# Side-chain preferences of a nanobody against a Bacteroidales four-helix bundle protein

A methionine lies on the helical face of the target, a four-helix bundle protein from Bacteroidales, offering its flexible, nonpolar side chain to a binder. Other hydrophobic residues, a histidine and acidic side chains share the site, against which variants of a nanobody were compared.

Target sequence: MASRRLLKKSIKNISSELFNDCVLLHCTHPEKTSRSEELMQEILLLNVEYVKRINHTGKGSERQFYRKLRKEFVEKAIALSKTISEA

Starting nanobody sequence: EVQLVESGGGLVQPGGSLTLSCAASGFTFSDNVMAWYRQAPGKKRELVAGIFPDGRTYYMDSVKGRFTISRDNAKNSVYLQMNSLRAEDTAVYYCARVYVDIETLTVKVHWGQGTLVTVSS

The predicted pose of the binder on its target:
């Protein structure tokens, strides 16, 4: 039972929601396809960065570390979501 | 192999109703955005409606309030209920799987074969 597994699942789910927002932008505004693709690249980079940091967590202070990591990711995801909605 | 098979098209009078169905296979249906597009003669294929894995839907303005998209994940099927049909709704309707190709970071579409809807007096 790893809080690591639950955190990775949360990151995957949030990233999928962001990708779906980019799909909506693409489908409803085909003229913005280049912007949608740029935003998808940012989502992928955010996902890769945080999964990598989760995988390299050492022993000790894991609860505090995962809480901070989750907070940082959610803040960046919210900012990216806002950027997608204003694109 | 991805397969999308539409059914339910036909001839209908203005003001009438029609339900389109799409049976999907070859991918994890419940994880994918599904959509209906249409193409009238001499026009570009255009979005009609879409539905996300979480059930969120979107519609082009000209069909809002008249068309309803839905999905049944147990049957790997997506539906389009079309009410108050007008002559301008005459088109070939296509079921579509819309997804992000992670390798290229582009939006891709798998298309069905299409089903003809004719709205005529």
């Amino acid at each position: 039972m790893a809080s690591r597994r639950l955190l990775k699942k949360s990151i995957k789910n949030i990233s999928s929601e962001l990708f779906n927002d980019c799909v909506l932008l693409h489908c409803t505004h085909p003229e913005k396809t280049s912007r949608s693709e740029e935003l998808m690249q940012e989502i992928l980079l955010l996902n890769v960065e945080y999964v990598k940091r989760i995988n390299h967590t050492g022993k000790g202070s894991e609860r505090q570390f995962y809480r901070k990591l989750r907070k940082e990711f959610v803040e960046k995801a919210i900012a990216l979501s806002k950027t997608i909605s204003e694109a | 192999e991805v397969q999308l098979v539409e059914s339910g098209g036909g001839l209908v009078q203005p003001g009438g109703s029609l339900t389109l169905s799409c049976a999907a296979s070859g991918f994890t249906f419940s994880d994918n955005v599904m959509a209906w597009y249409r193409q009238a003669p001499g026009k570009k294929r255009e979005l009609v409606a879409g539905i996300f894995p979480d059930g969120r839907t979107y519609y082009m303005d000209s069909v809002k309030g008249r068309f309803t998209i839905s999905r049944d994940n147990a049957k790997n099927s997506v539906y389009l209920q079309m009410n108050s049909l007008r002559a301008e709704d005459t088109a070939v309707y296509y079921c579509a799987r819309v997804y992000v190709d992670i390798e290229t970071l582009t939006v891709k579409v798998h298309w069905g074969q299409g089903t003809l809807v004719t709205v005529s007096s």

All structures and outcomes described here were predicted by computation, and none was tested by experiment. Numbering runs sequentially along each chain and follows no antibody scheme.

In the starting design, the nanobody's CDR3 loop covered that methionine, Met40, along with target Phe19, Val23, His26, Gln41 and Leu44. CDR2 met target Asn20, Asp21, Leu24 and Thr28, while CDR1 Val33 and framework Leu47 rested on target Val23 and Cys27, respectively. Every edit was made in the nanobody, and each variant was compared with its parent, the best design up to that point.

## 1. Thr106→His

Thr106 in CDR3 only grazed target Glu37 and Met40. Against the target, the Thr106→His variant was predicted to perform far worse than the parent. No reliable bound arrangement emerged, so the idea that the imidazole ring was too bulky remained a conjecture.

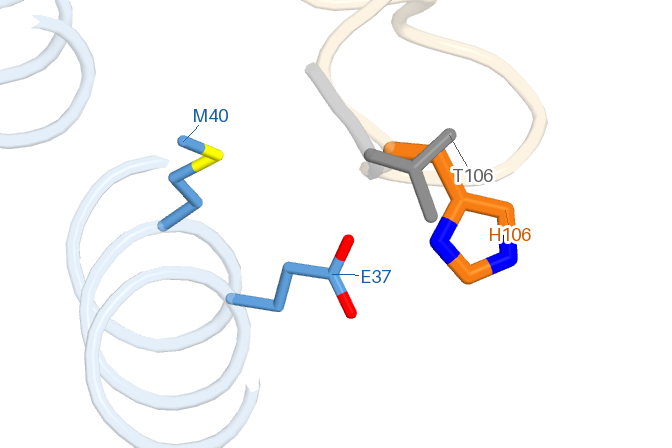
Thr106→His near target Glu37 and Met40, with the old side chain in gray, the new one in orange and target residues in blue. Dashes in these pictures mark polar contacts in a single prediction; the discussion ignores those that don't recur across predictions.

## 2. Thr106→Asn

The same threonine, at the fringe of target Glu37 and Met40, was exchanged for a small amide. After Thr106→Asn, the predicted affinity was lower. The nanobody again could not be placed with confidence. Both replacements removed threonine's β-branch, which may have helped to shape the loop.

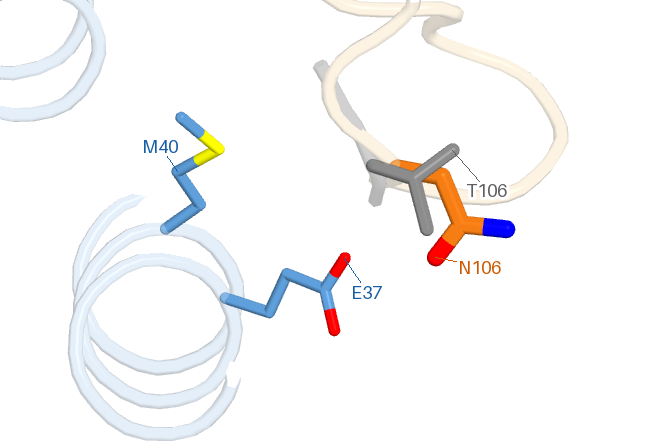
Thr106→Asn beside target Glu37 and Met40.

## 3. Val98→Ile + Val100→Ile

Two CDR3 valines each gained a carbon: Val98, which rested on target Val23, and Val100, which met target Phe19 and Met40. The variant was predicted to bind less tightly than the parent. Its binding geometry was uncertain, and although crowding was plausible, neither edit could be blamed individually.

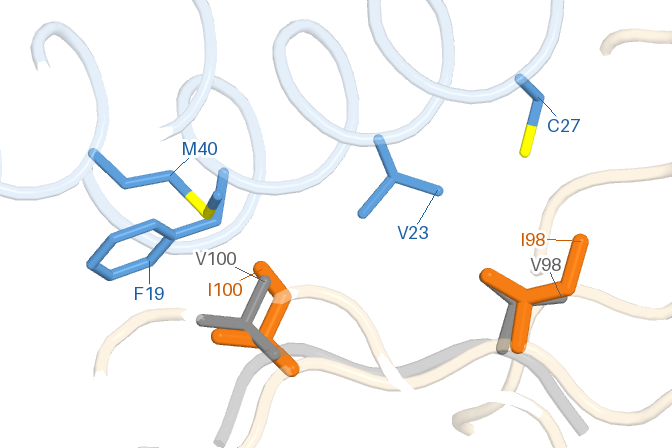
Val98→Ile + Val100→Ile with target Phe19, Val23, Cys27 and Met40.

## 4. Val107→Ile

Val107 in CDR3 lay against target His26. The Val107→Ile variant was predicted to perform far better against the target and became the parent. Ile107 kept the His26 contact, reached target Met40 and formed a backbone hydrogen bond to target Glu37, although binder Val100 lost target Phe19. The extra carbon probably filled space between the helices, seating the backbone where it could form that bond.

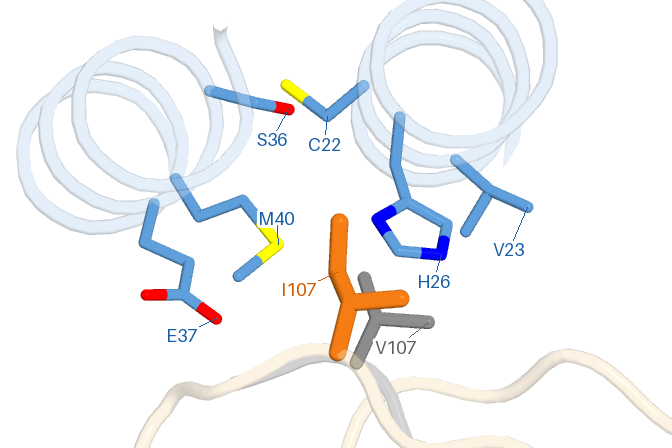
Val107→Ile among target Cys22, Val23, His26, Ser36, Glu37 and Met40.

## 5. Leu105→Trp

In the new parent, CDR3 Leu105 contacted target Met40 and Gln41. After Leu105→Trp, the computed affinity was lower. The tryptophan lay against target Phe19 and Leu44 instead, suggesting that its broad ring could not occupy the leucine's place and that the new contacts were a poor exchange.

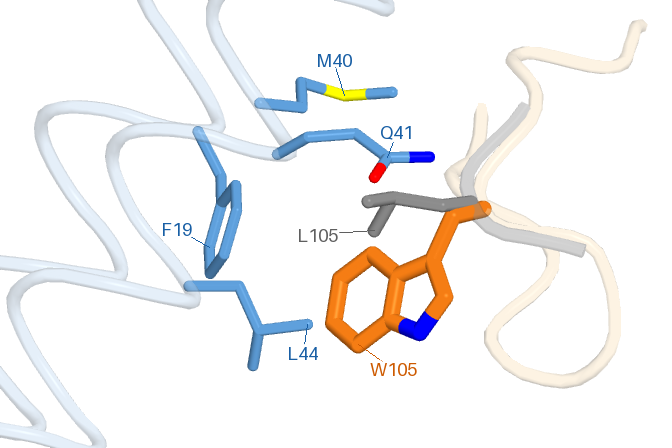
Leu105→Trp with target Phe19, Met40, Gln41 and Leu44.

## 6. Val98→Met

Binder Val98, now touching target Val23 and Cys27, was replaced by methionine. The modelled complex was less tight than that of the parent. Met98 kept both partners, while binder Val100 gained target Phe19 and binder Ile107 gained target Val23. These contacts did not explain the decline, though immobilizing a flexible side chain may have carried a cost.

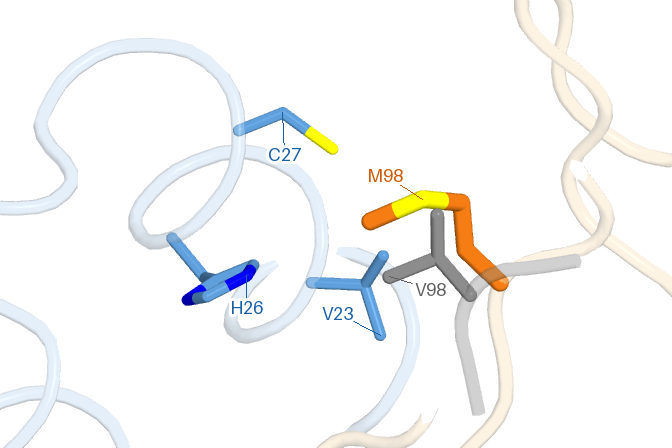
Val98→Met beside target Val23, His26 and Cys27.

## 7. Phe52→Ala

Phe52 in CDR2 covered target Asn20 and Leu24. The Phe52→Ala variant was predicted to perform on par with the parent, which was retained. Alanine scarcely reached Leu24, but binder Val33 and Pro53 picked up contact with target Asn20. The ring appeared dispensable, perhaps because these neighbors compensated.

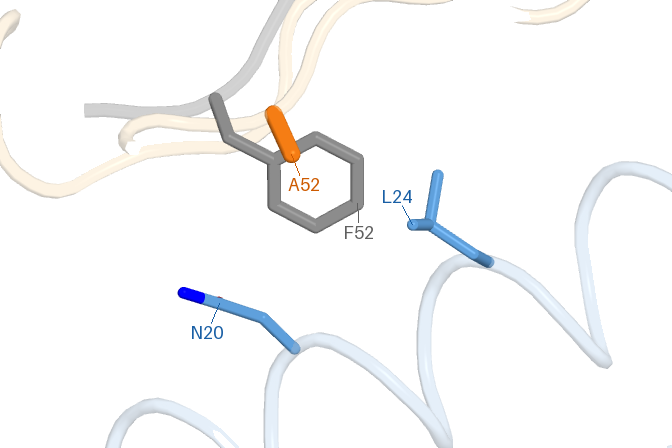
Phe52→Ala with target Asn20 and Leu24.

## 8. Val100→Tyr

Binder Val100 sat against target Met40. After Val100→Tyr, the expected affinity was much lower. Tyrosine still touched Met40, and binder Ile107 gained packing against target Glu37, but framework Leu47 lost target Thr28. A change so far from the edit suggested that accommodating the large ring disturbed the wider fit.

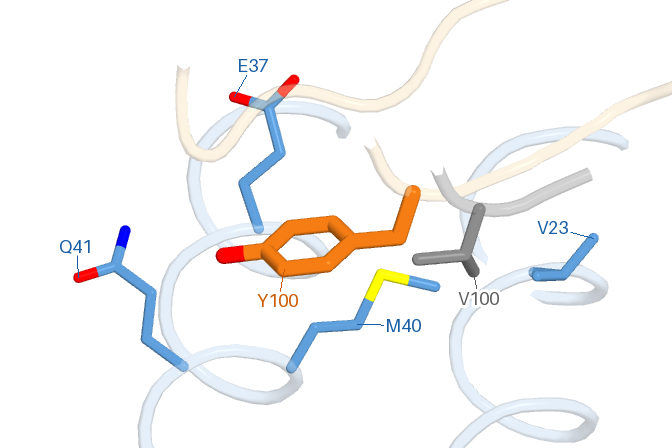
Val100→Tyr among target Val23, Glu37, Met40 and Gln41.

## 9. Val98→Ala

Binder Val98, in contact with target Val23 and Cys27, was shortened to alanine. The variant was computed to bind less tightly than the parent. Ala98 only brushed those residues, and new contacts from binder Val33 to target Asn20 and binder Ile107 to target Val23 apparently did not make up the loss. Since methionine had also fared worse, the position seemed to suit valine's size and shape.

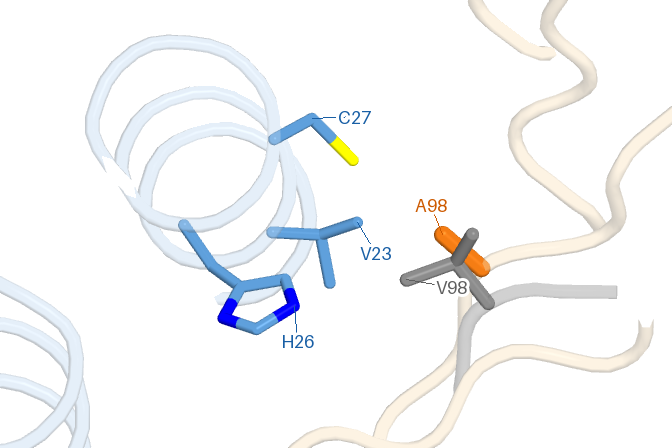
Val98→Ala beside target Val23, His26 and Cys27.

## 10. Tyr58→Leu

Tyr58 in CDR2 lay across target Leu24 and Cys27. Against the target, the Tyr58→Leu variant was predicted to perform about as well as the parent, and it was not carried forward. Leucine kept only Leu24, and binder Leu47 lost target Thr28. A smaller but wholly nonpolar side chain could apparently stand in for tyrosine.

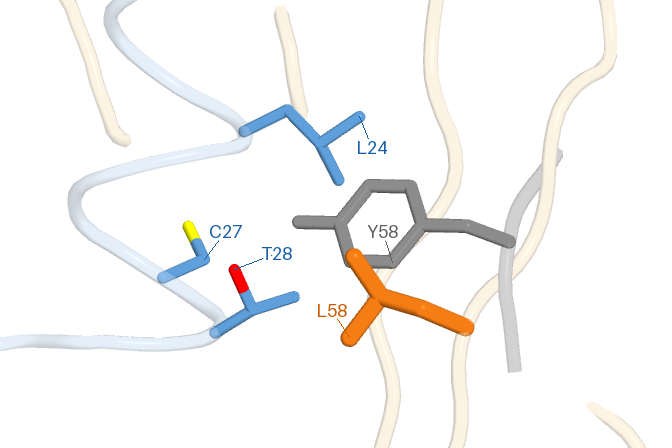
Tyr58→Leu with target Leu24, Cys27 and Thr28.

## 11. Tyr58→Ser

The same tyrosine, over target Leu24 and Cys27, was next changed to serine. The predicted affinity after this edit was lower. Ser58 made only glancing contact with target Thr28, which binder Leu47 again lost. Because the leucine variant had tolerated that loss, the likelier cause was the missing hydrophobic cover on target Leu24.

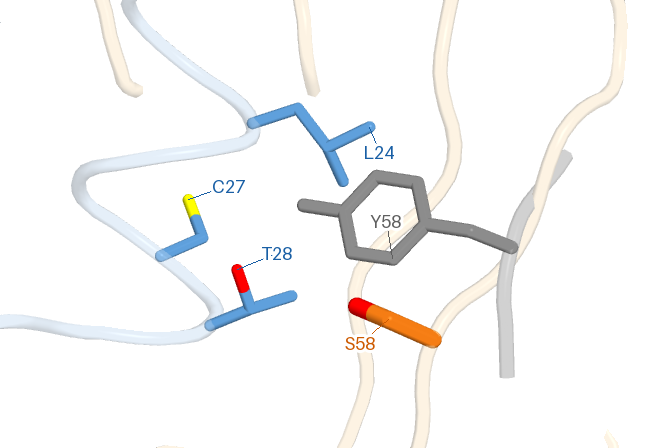
Tyr58→Ser with target Leu24, Cys27 and Thr28.

## 12. Arg56→Pro

Arg56 in CDR2 formed a salt bridge with target Asp21. The complex with the Arg56→Pro variant was predicted to be far weaker than that of the parent, and its structure could not be modelled reliably. Proline both removed the positive charge and constrained the backbone, so either effect could have been responsible.

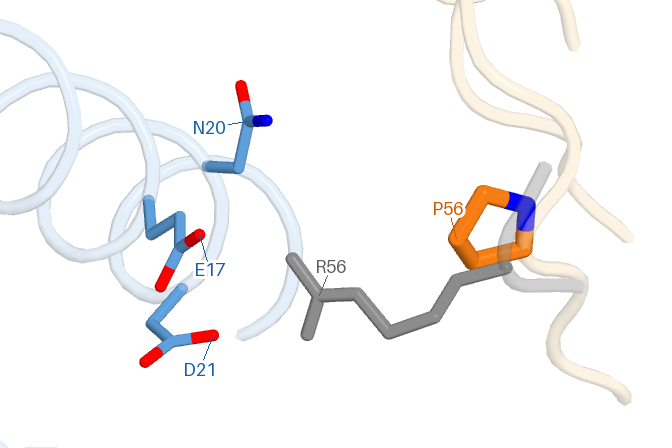
Arg56→Pro near target Glu17, Asn20 and Asp21.

## 13. Tyr58→Phe

This edit removed only the hydroxyl from binder Tyr58, which contacted target Leu24 and Cys27. The variant was predicted to perform better than the parent and replaced it. Phe58 held both contacts and added target Thr28. Together with the leucine and serine results, this suggested a patch that favored a broad, fully nonpolar side chain.

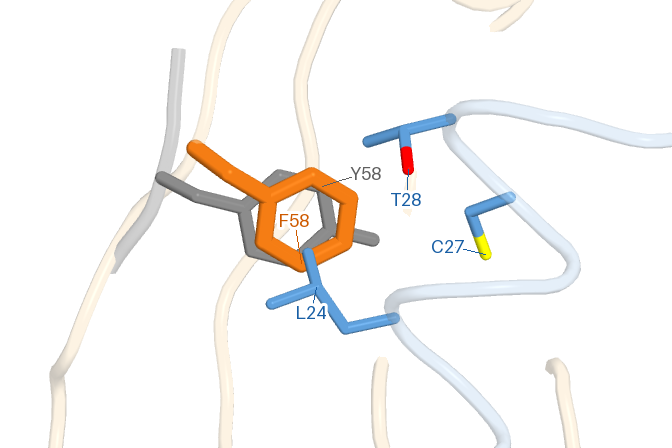
Tyr58→Phe with target Leu24, Cys27 and Thr28.

## 14. Ile107→Phe

Binder Ile107 touched target His26 and Met40, and its backbone was hydrogen-bonded to target Glu37. After Ile107→Phe, the modelled affinity was lower. Phenylalanine preserved these interactions and also pressed against target Cys22, Val23, Thr33, Ser36 and Glu37. The wider contact did not account for the result, although the ring may have overfilled the space between the helices.

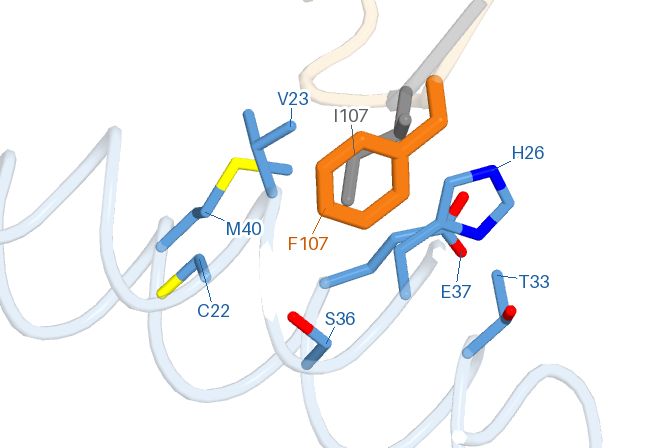
Ile107→Phe among target Cys22, Val23, His26, Thr33, Ser36, Glu37 and Met40.

## 15. Leu105→Phe

Binder Leu105 now rested on target Met40, Gln41 and Leu44. The Leu105→Phe variant was expected to bind far less tightly than the parent. The ring kept Gln41 and Leu44 but lost Met40, while binder Phe58 and Ile102 parted from target Thr28 and Phe19, respectively. Both aromatic replacements had given up Met40, implying that leucine's branched shape fitted there better than a flat ring.

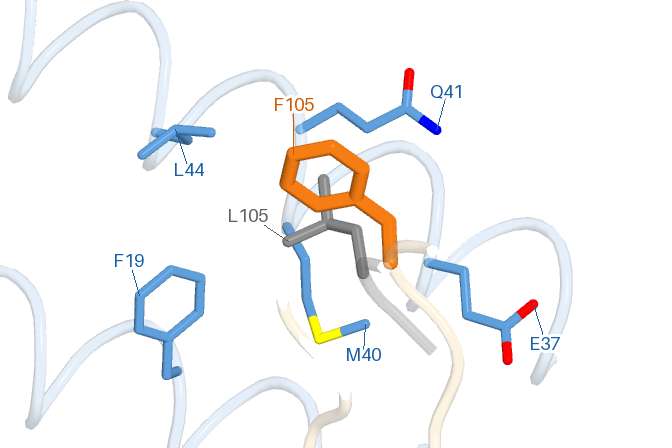
Leu105→Phe with target Phe19, Glu37, Met40, Gln41 and Leu44.

## 16. Phe52→Met + Val100→Pro

Binder Phe52 contacted target Asn20 and Leu24, and binder Val100 contacted target Phe19 and Met40. The Phe52→Met + Val100→Pro variant was predicted to perform better against the target and became the parent. Both new residues kept those partners, and Pro100 added target Val23. Binder Pro53 also gained target Asn20, and binder Ile102 gained target Leu44. Proline may have stiffened CDR3 in a suitable shape, but neither edit was tested alone, so the credit belonged to the pair.

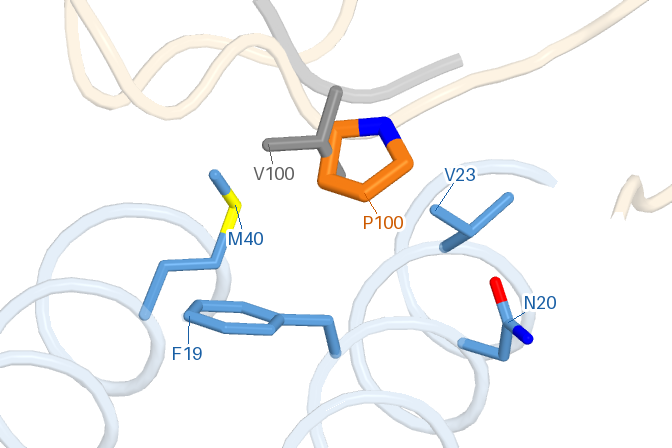
Val100→Pro among target Phe19, Asn20, Val23 and Met40.

## 17. Ile107→Pro

Binder Ile107 still bridged target His26 and Met40, with its backbone bonded to target Glu37. After Ile107→Pro, the predicted affinity was much lower. Proline, which has no backbone amide hydrogen to donate, kept only Met40, and the nanobody shifted on the target. Binder Val98 lost target Cys27, binder Pro100 traded target Val23 and Met40 for Leu44, and binder Leu105 reached target Leu45. Losing the hydrogen bond and the His26 contact probably unseated the loop.

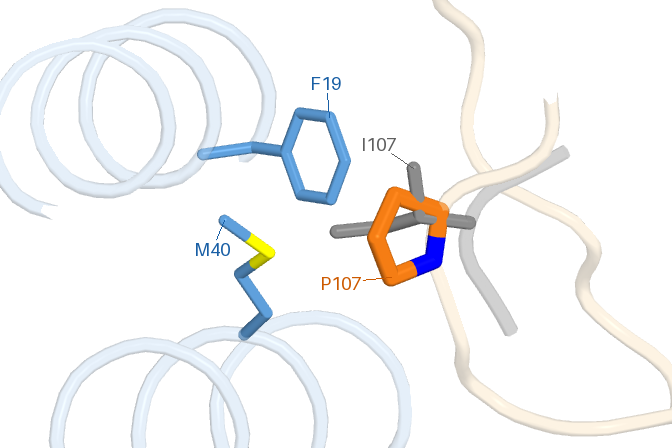
Ile107→Pro near target Phe19 and Met40, with the parent superimposed on the new pose.

## 18. Pro100→Leu + Asp101→Thr

Binder Pro100 lay against target Phe19, Val23 and Met40, whereas its neighbor Asp101 only skimmed Met40. The Pro100→Leu + Asp101→Thr variant was computed to bind far less tightly than the parent. Leu100 lost Val23, and Thr101 made no lasting contact. Binder Ile102 also left target Phe19 and Leu44, and binder Val33 left target Asn20. An altered loop shape was a plausible cause, but the effects of the two edits could not be separated.

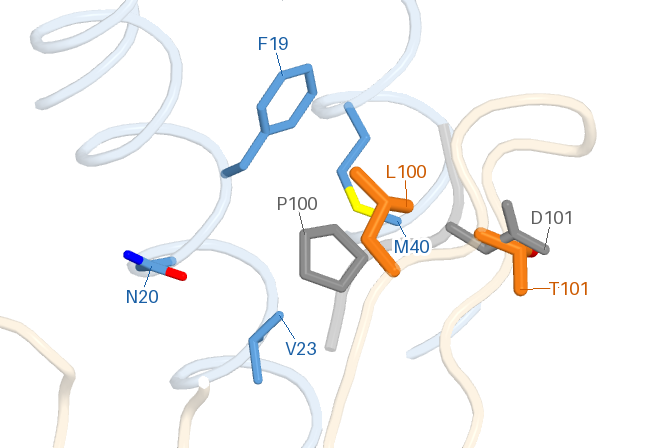
Pro100→Leu + Asp101→Thr with target Phe19, Asn20, Val23 and Met40.

## The final design and the preferences of the target

The best design was variant 16, which carried Phe52→Met + Tyr58→Phe + Val100→Pro + Val107→Ile. It was predicted to perform far better than the starting nanobody, and its interface was modelled with confidence.

Final nanobody sequence: EVQLVESGGGLVQPGGSLTLSCAASGFTFSDNVMAWYRQAPGKKRELVAGIMPDGRTFYMDSVKGRFTISRDNAKNSVYLQMNSLRAEDTAVYYCARVYPDIETLTIKVHWGQGTLVTVSS

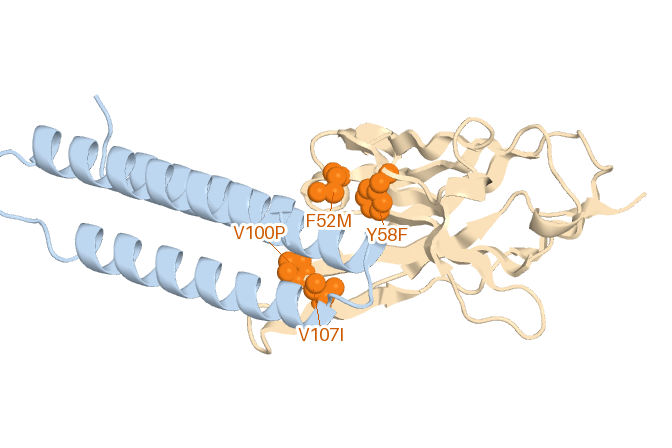
The final complex, with the target in pale blue, the nanobody in pale orange and the side chains that differ from the start as orange spheres.

The predictions favored compact, nonaromatic CDR3 side chains around target Met40 and Val23. The clearest gain came from isoleucine at binder position 107, which spanned target His26 and Met40 while its backbone bonded to Glu37. Valine suited binder position 98, leucine 105 and threonine 106, and proline at 100 was favored in combination with methionine at 52. Binder Ile102 completed this surface against target Phe19 and Leu44.

In CDR2, the predictions favored phenylalanine at 58, over target Leu24, Cys27 and Thr28, and retention of Arg56 opposite target Asp21, although only proline was tried in its place. Binder position 52 did not need an aromatic ring.

The predictions disfavored aromatic residues at binder positions 100, 105 and 107, histidine or asparagine at 106, a longer or shorter side chain at 98, serine at 58, and proline at 56 or 107. Across the series, a matching shape appeared to matter more than touching as much of the target as possible.